The target is a putative thioesterase domain-containing protein from Chromohalobacter.

Target sequence: MHPRLPLPEASDGDDLGGFLAWLREAIPQVTHYGIHSPAWDATTLHWKVALDANLNDKGTGFGGALAGETTLLGWCWTTLWLRARGRAQDVVIAEGQQRFLAPVTTDYHMQCFPLEADGIARLEASLAEKERGRIKLVQRVYCGDTLCMEAQGSYAVLK

Starting minibinder sequence: GKDQLEITYKFENGFRLKVVLEFPDGDEERFSFKIDDDDLDPRFQFKILFLVFFLLVNLYDPF

Predicted structure:
Amino acid sequence: MHPRLPLPEASDGDDLGGFLAWLREAIPQVTHYGIHSPAWDATTLHWKVALDANLNDKGTGFGGALAGETTLLGWCWTTLWLRARGRAQDVVIAEGQQRFLAPVTTDYHMQCFPLEADGIARLEASLAEKERGRIKLVQRVYCGDTLCMEAQGSYAVLK
Amino acid sequence: GKDQLEITYKFENGFRLKVVLEFPDGDEERFSFKIDDDDLDPRFQFKILFLVFFLLVNLYDPF
């Protein structure tokens, strides 16, 4: 069995860049997606993604890559949120839904944020009580101002 | 819209991945994959998900 690569500790420098580098090593397929410029804006996690790394035969964004990238962003959101609170618990994906709304025709921007206004508070309470919890997250994919894909998923924090 | 593809997926009990593709005309395609219970590593979920999304969406690419 392939040994697990430990989650990197937080860094005062380019922490998100360091995390992304770790992610590419831990999940080598991620190196091919052209993900860059990770950033937080309050509780929203953002990525930029290069279209030319994700082309289908029609010259637009390949739906399979988009499906994987949106799901992965939610996993990263949860993992990074936990690490910021001193937790290195495993995160698993329980379920999700993805809606393909328009073709992705340019380099694109992805964002991830909690589905429910009290989602973070409920996760905090469950972690404090049971050392485990769940959170529902939304992902959106934009080409400029155009919403091309919307996804959501339930992410579980294991004890 | 008319060209919208919807994907719903669920990991049942950590050992089975169920996937439903729903098309604008109301047709569905349903798939079930058994996951080896010897390795419940979260990174393994992504290896399976990437493969499954690649195979299924390649056949039904909405755009």

All structures and binding effects here are computed rather than measured, and they may be mistaken.

## Round 1

Per the model, binding after Thr8Arg/Arg43Ile moves upward relative to the starting design, our first reference. Arg43, on the binder's helix, lies close to the target's Arg4, another positive charge. Isoleucine removes that pairing and still rests against target Ala26 and Ile27. Binder strand position 8 only grazes the target before and after, so relief of repulsion is the likelier explanation, though neither mutation is tested alone. Both carry forward.

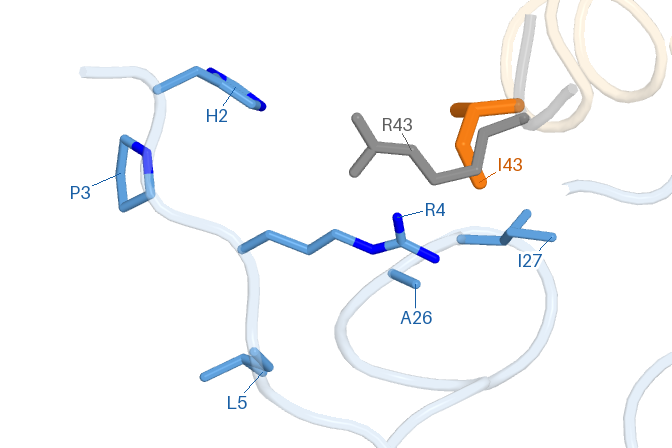
Arg43Ile near target Arg4, Ala26 and Ile27, with the old side chain gray, the new one orange and target residues blue. In every panel, a dashed line is a polar contact in that particular model; some don't hold up in repeat predictions, and the text doesn't count them.

## Round 2

Checked in silico, Gln4Glu/Tyr9Phe/Val57Met looks like a large upgrade and becomes the reference. On the binder's strand, Glu4 gains a backbone hydrogen bond with target Phe100. Phe9 gives up tyrosine's hydrogen bond to target Thr71 but stays against Ile93, Glu95 and Gly96, so the hydroxyl appears dispensable.

On the helix, the longer Met57 reaches target Phe62 as well as Gly63 and Gly64, while binder Asp61 gains a hydrogen bond to the Gly63 backbone. Better strand pairing and fuller packing may both contribute.

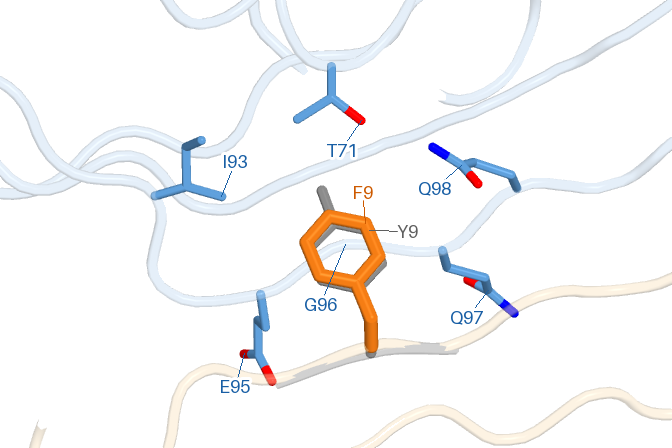
Tyr9Phe beside target Thr71, Ile93, Glu95 and Gly96.

## Round 3

Computed against the reference, Glu6Thr/Phe11Ile/Pro42Trp/Ile43Gln is flat for binding and is not kept. On the helix, bulky Trp42 adds contact with target Trp22, Ala26 and Ile27, and Gln43 hydrogen-bonds to the Ala26 backbone. On the strand, Thr6 loses the hydrogen bond to target Gln97 and contact with Arg99, while Ile11 loses target Ile93. Gains and losses plausibly cancel.

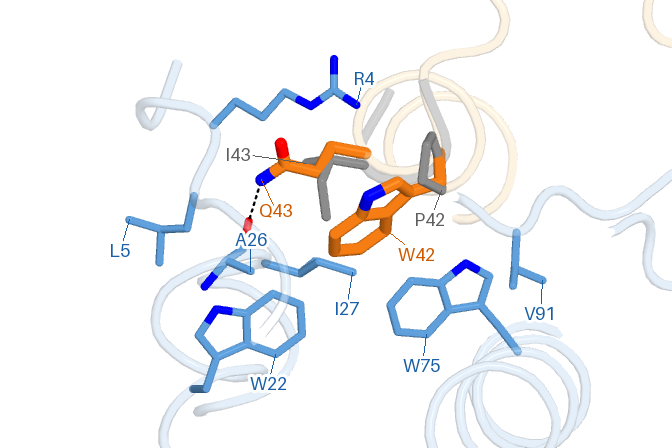
Pro42Trp/Ile43Gln near target Arg4, Trp22, Ala26, Ile27 and Trp75.

## Round 4

After Gln45Arg/Phe50Leu/Phe53Ile/Asp61Phe, predicted binding moves sharply downward, so the reference stays. In the reference, binder Phe50 and Phe53 cover a helical target surface that includes Tyr33, Gly64, Ala67 and Gly68. Binder Gln45 and Asp61 supply hydrogen bonds on either side. The variant cannot be placed reliably, so we have no new contacts to interpret and cannot single out a mutation.

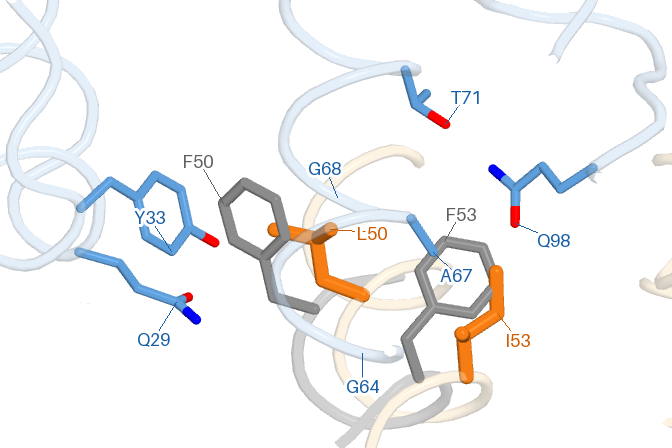
Phe50Leu/Phe53Ile with target Tyr33, Gly64, Ala67 and Gly68.

## Round 5

In silico, Phe9Asn/Asp37Gln looks like a severe downgrade and is dropped. Loop position 37 has no stable contact in either form. Small, polar Asn9 loses the ring's packing and the backbone bond with target Gly96. The binder shifts, and its Lys18 and Val20 pair with Gly96 instead. This suggests that the ring helps hold the strand in place.

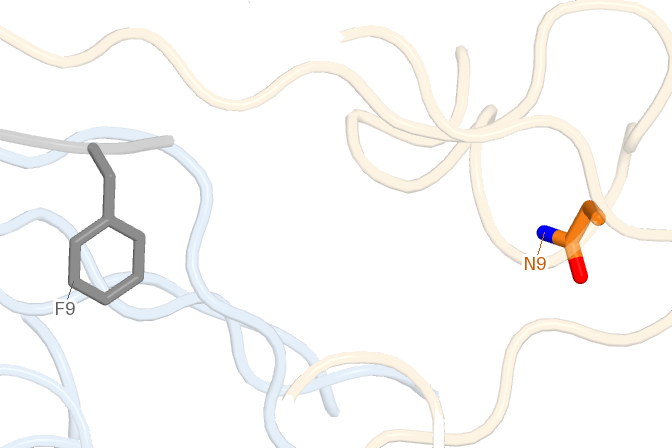
Phe9Asn, with the old binder superimposed on the new pose.

## Round 6

The computed outcome of Asp37Glu/Pro42Ser/Phe44Ser/Phe54His is positive for binding, and all four mutations enter the reference. On the helix, Pro42 simply leans on target Trp75. Serine keeps that contact and adds hydrogen bonds to Trp75 and the target's Val91 backbone. His54 touches target Phe62 as phenylalanine did, and positions 37 and 44 make no lasting contact. Ser42 is thus the likeliest contributor, though it is not isolated.

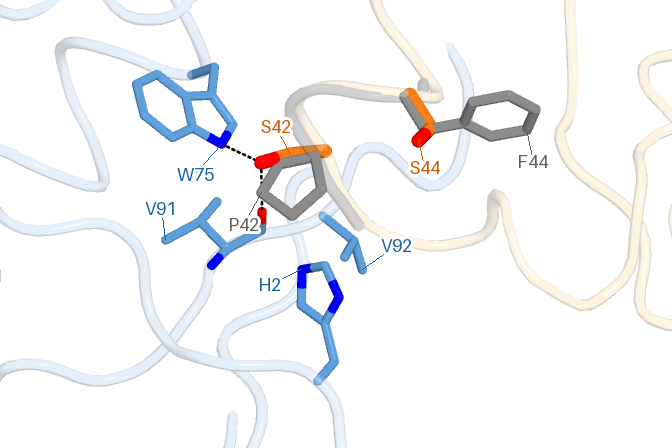
Pro42Ser/Phe44Ser with target Trp75, Val91 and Val92.

## Round 7

Per the model, Lys10His/Phe50His/Phe53His/Asn58Ile sends binding far below the reference, which stands. His50 hydrogen-bonds to target Tyr33 but loses Ile27, Val30 and Gly68, and binder His53 also loses Gly68. Position 10 keeps target Glu95, and Ile58 gains target Phe62. Histidine is smaller and more polar than phenylalanine, and it probably covers this largely nonpolar surface too poorly for a hydrogen bond to compensate.

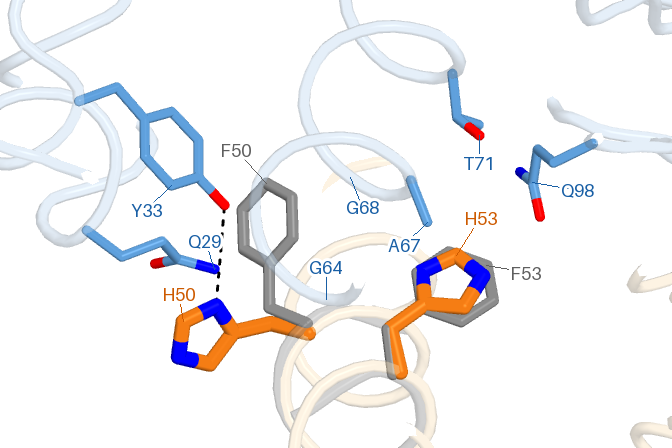
Phe50His/Phe53His facing target Gln29, Tyr33, Gly64, Ala67 and Gly68.

## Round 8

Checked computationally, Glu6Gln/Phe63Tyr looks like a wash, leaving the reference unchanged. At the binder's C-terminus, Tyr63 preserves the packing along target Phe100 to Pro103 and adds a hydrogen bond to the Leu101 backbone. Gln6 keeps target Arg99 but loses Gln97. The mutations may each be neutral, or they may offset one another.

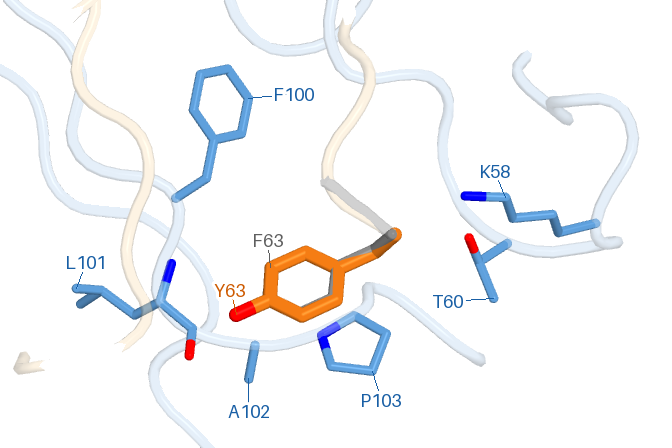
Phe63Tyr beside target Thr60 and Phe100 to Pro103.

## Round 9

Computed against the reference, Ile43Val/Phe46Tyr/Phe53Asn is strongly negative for binding and is discarded. Binder Phe46 sits among target Ile27, Thr71, Leu72, Trp75 and Ile93. Tyrosine bonds to target Tyr33 and touches Gly68, but leaves Thr71, Trp75 and Ile93, perhaps because its hydroxyl needs a polar partner. Asn53 loses target Gly68, and binder Ser42 loses its hydrogen bonds, while Val43 keeps target Ile27. Either ring substitution could be costly.

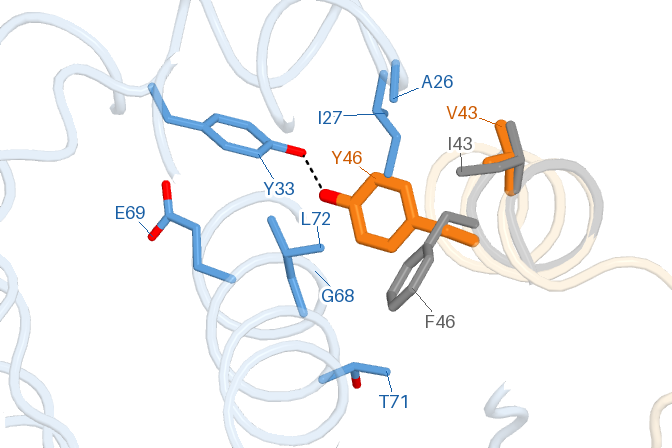
Ile43Val/Phe46Tyr among target Ile27, Tyr33, Gly68, Thr71 and Leu72.

## Round 10

With Lys2Ile/Phe11Val/Phe63Trp, modelled binding drops steeply, and the reference holds. Binder position 2 has little contact to lose. Val11 keeps its backbone bond with target Ala94 but no longer reaches Ile93. Trp63 retains the terminal packing, while binder Ser42 trades its hydrogen bonds to target Trp75 and Val91 for Asp90. These changes do not clearly explain so large a drop.

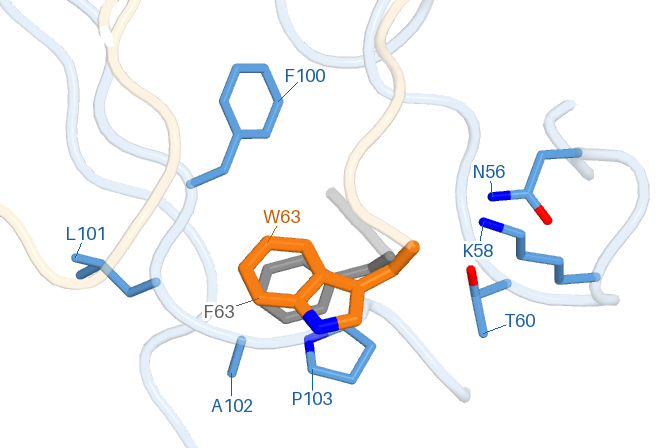
Phe63Trp near target Asn56, Thr60 and Phe100 to Pro103.

## Round 11

In silico, Leu5Lys/Ile7Gln/Asn58Met/Phe63Trp looks like a major downgrade and is set aside. Binder Leu5, Ile7 and Phe63 all pack around target Phe100, and none of their replacements does, although the strand's backbone bonds survive. Met58 gains target Phe62, and Met57 now touches Phe100. Backbone pairing seems insufficient without the original hydrophobic cluster.

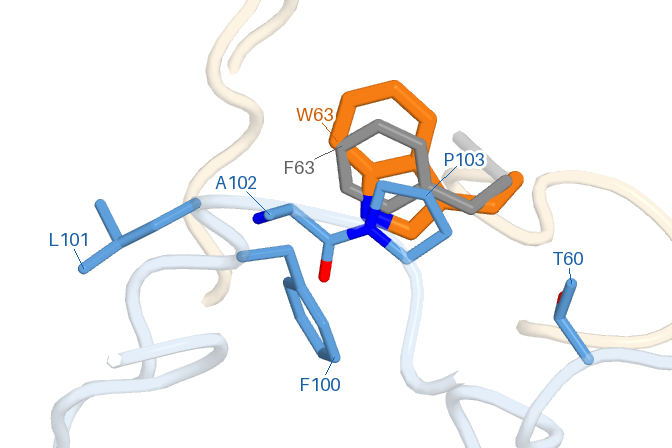
Phe63Trp with target Thr60 and Phe100 to Pro103.

## Round 12

The computed result for Glu6Asp/Phe9Tyr/Phe53Val/Phe63Ile is strongly negative for binding, so we keep the reference. Asp6 forms a salt bridge with target Arg99, and Tyr9 regains the bond to target Thr71 while losing Ile93. Val53, however, loses target Gly68, Ile63 has no stable contact, and binder Asp61 loses its hydrogen bonds. Removing two rings probably outweighs the new polar contacts.

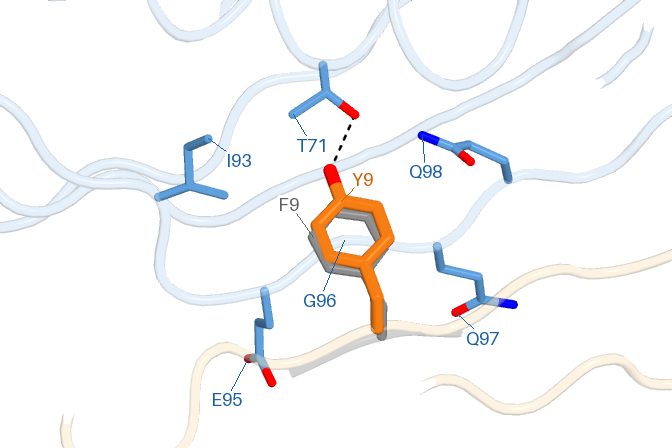
Phe9Tyr beside target Thr71, Ile93, Gly96 and Gln98.

## Round 13

After Glu6Gly/Phe9His, predicted binding falls far below the reference, and neither mutation is kept. Both positions lose their contacts, the binder shifts, and its Leu5 and Ile7 no longer pair with target Phe100 and Gln98. Flexible glycine tends to destabilize strands, and a polar replacement for Phe9 also accompanies the shift in round 5. Either could loosen the pairing.

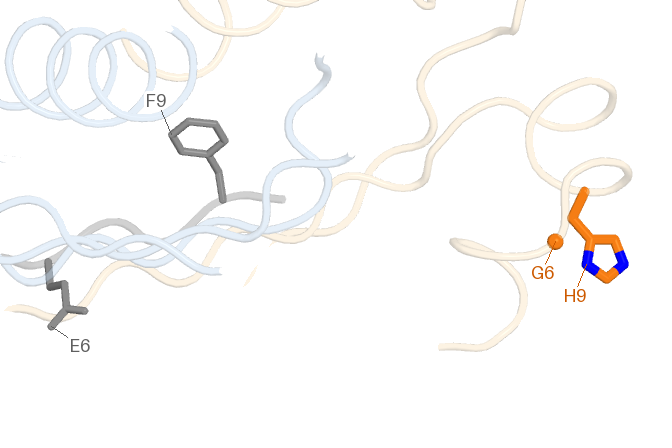
Glu6Gly/Phe9His, with the old binder overlaid on the new pose.

## Round 14

Checked in silico, Leu40Phe/Gln45His looks like a downgrade and is not adopted. Phe40, in a binder loop, finds no steady partner. His45 keeps the hydrogen bond to the target's Ile93 backbone but lies against Val92 instead of Ile93. Neighboring binder Phe46 loses target Ile27 and Ile93, so the cost may come indirectly, through disturbed helix packing.

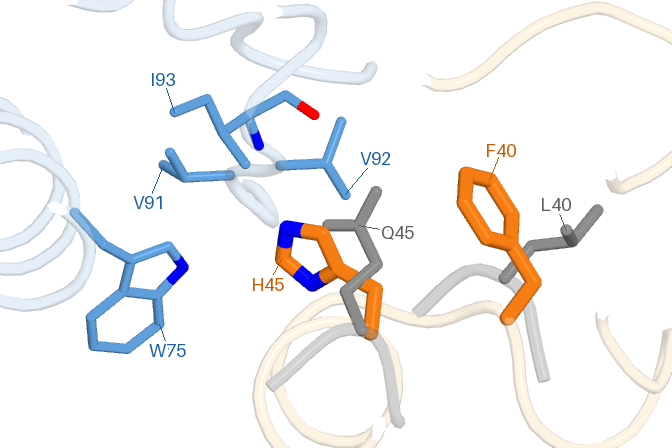
Leu40Phe/Gln45His near target Trp75, Val92 and Ile93.

## Round 15

Computed against the reference, Glu6Lys/Gln45Glu/His54Tyr/Met57Leu is negative for binding and is dropped. All four positions keep their partners, and Leu57 even adds target Phe100, so their contacts do not explain the result. Possible costs are the positive Lys6 beside target Arg99 and the loss of binder Ser42's hydrogen bonds to target Trp75 and Val91.

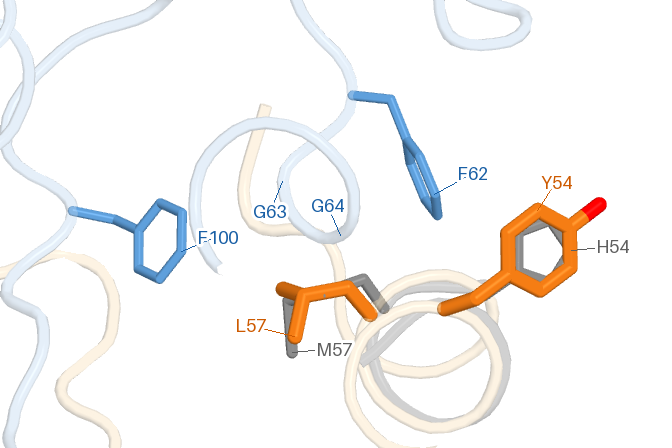
His54Tyr/Met57Leu with target Phe62, Gly63, Gly64 and Phe100.

## Round 16

Per the model, binding after His54Phe/Phe63Val moves downward, and the reference remains. Either ring at position 54 touches target Phe62. Val63 loses both the backbone hydrogen bond to target Thr60 and the packing along Phe100 to Pro103. Like isoleucine in round 12, it seems too short to hold this loop.

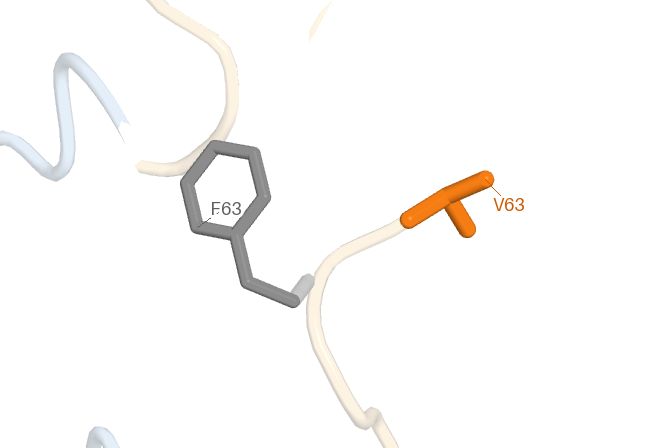
Phe63Val, with the old binder superimposed on the new pose.

## Round 17

In silico, Glu4Gln/Arg8Thr/Met57Val looks like a large downgrade and is discarded. These reversions to the starting residues remove position 4's backbone bond with target Phe100, position 8's contact with target Gln97 and position 57's reach to target Phe62. Binder Asp61 also loses its bond to target Gly63. Since Phe9 is still present, the gain in round 2 may well owe something to Glu4 or Met57.

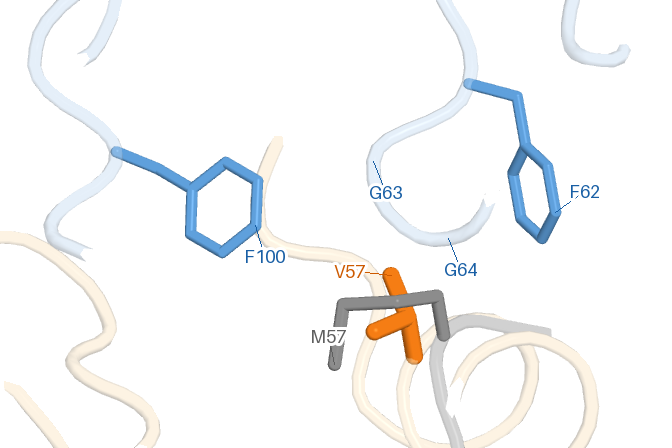
Met57Val beside target Phe62, Gly63 and Gly64.

## Round 18

The computed outcome of Glu4Tyr/Phe11Val/Ser42Val is negative for binding, so nothing carries forward. Tyr4 keeps its backbone bond and adds target Leu101. Val11 again loses target Ile93, and Val42, lacking a hydroxyl, touches target Trp75 without serine's hydrogen bonds. Either valine could account for the decline.

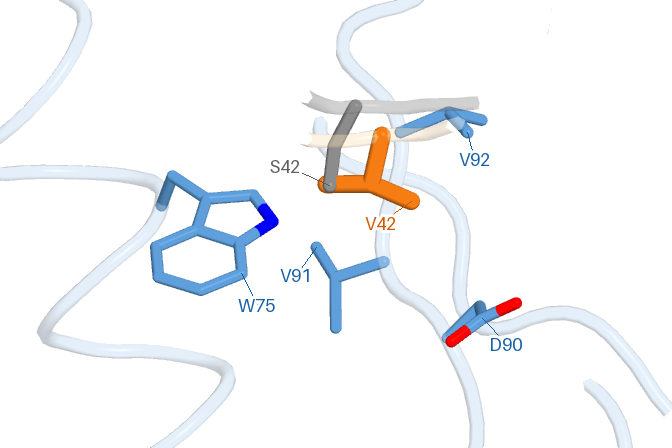
Ser42Val near target Trp75, Asp90 and Val91.

## Round 19

With Arg8Gln/Gln45Trp/Phe53Met/Asn58Met, modelled binding moves downward, and the reference stays. Gln8 only brushes target Gln97, and Trp45 loses the hydrogen bond to the target's Ile93 backbone. Met53 keeps target Ala67 but loses Gly64 and Gly68, while position 58 stays marginal. Binder Phe46 also sheds several partners. Glycines expose a flat stretch of target helix, which a phenyl ring probably covers better than a flexible chain.

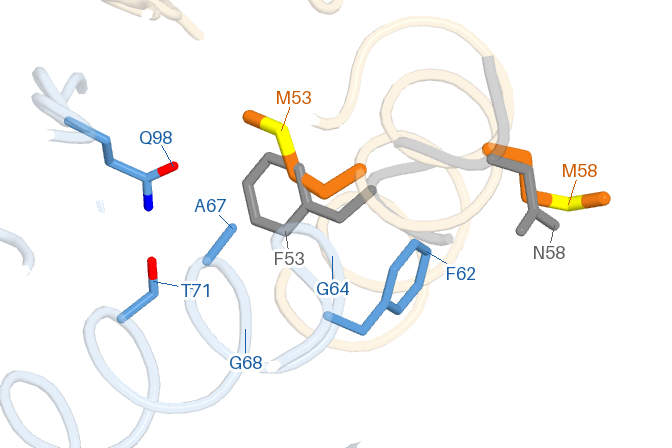
Phe53Met/Asn58Met with target Phe62, Gly64, Ala67 and Gly68.

## What the predictions favor

The best design is the one from round 6, predicted to bind far better than the start. It carries Gln4Glu/Thr8Arg/Tyr9Phe/Asp37Glu/Pro42Ser/Arg43Ile/Phe44Ser/Phe54His/Val57Met.

Final sequence: GKDELEIRFKFENGFRLKVVLEFPDGDEERFSFKIDEDDLDSISQFKILFLVFHLLMNLYDPF

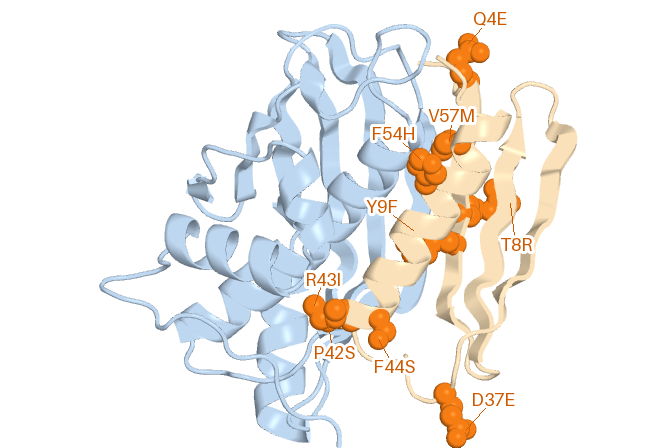
The final complex, with the target pale blue, the binder pale orange and side chains that differ from the start as orange spheres.

Every round combines mutations, so preferences at single positions are inferences. The predictions favor a binder strand paired with the target backbone from Ala94 to Phe100 and supported by hydrophobic side chains: Leu5 and Ile7 against target Phe100, and Phe9 and Phe11 against target Ile93.

On the binder's helix, they favor phenylalanine at 46, 50 and 53, filling the pocket by target Leu72 and covering the surface around Gly68. Ser42 and Gln45 offer hydrogen bonds to the target backbone, an uncharged residue at 43 avoids repelling target Arg4, and Met57 reaches target Phe62. In the tail, they favor Asp61 bonded to target Asn56 and Gly63, with phenylalanine or tyrosine at binder position 63.

The predictions disfavor designs with polar replacements at binder positions 5, 7, 9, 46, 50 or 53, valine at 11, or short branched residues or tryptophan at 63. Above all, they argue against giving up aromatic packing to gain a hydrogen bond.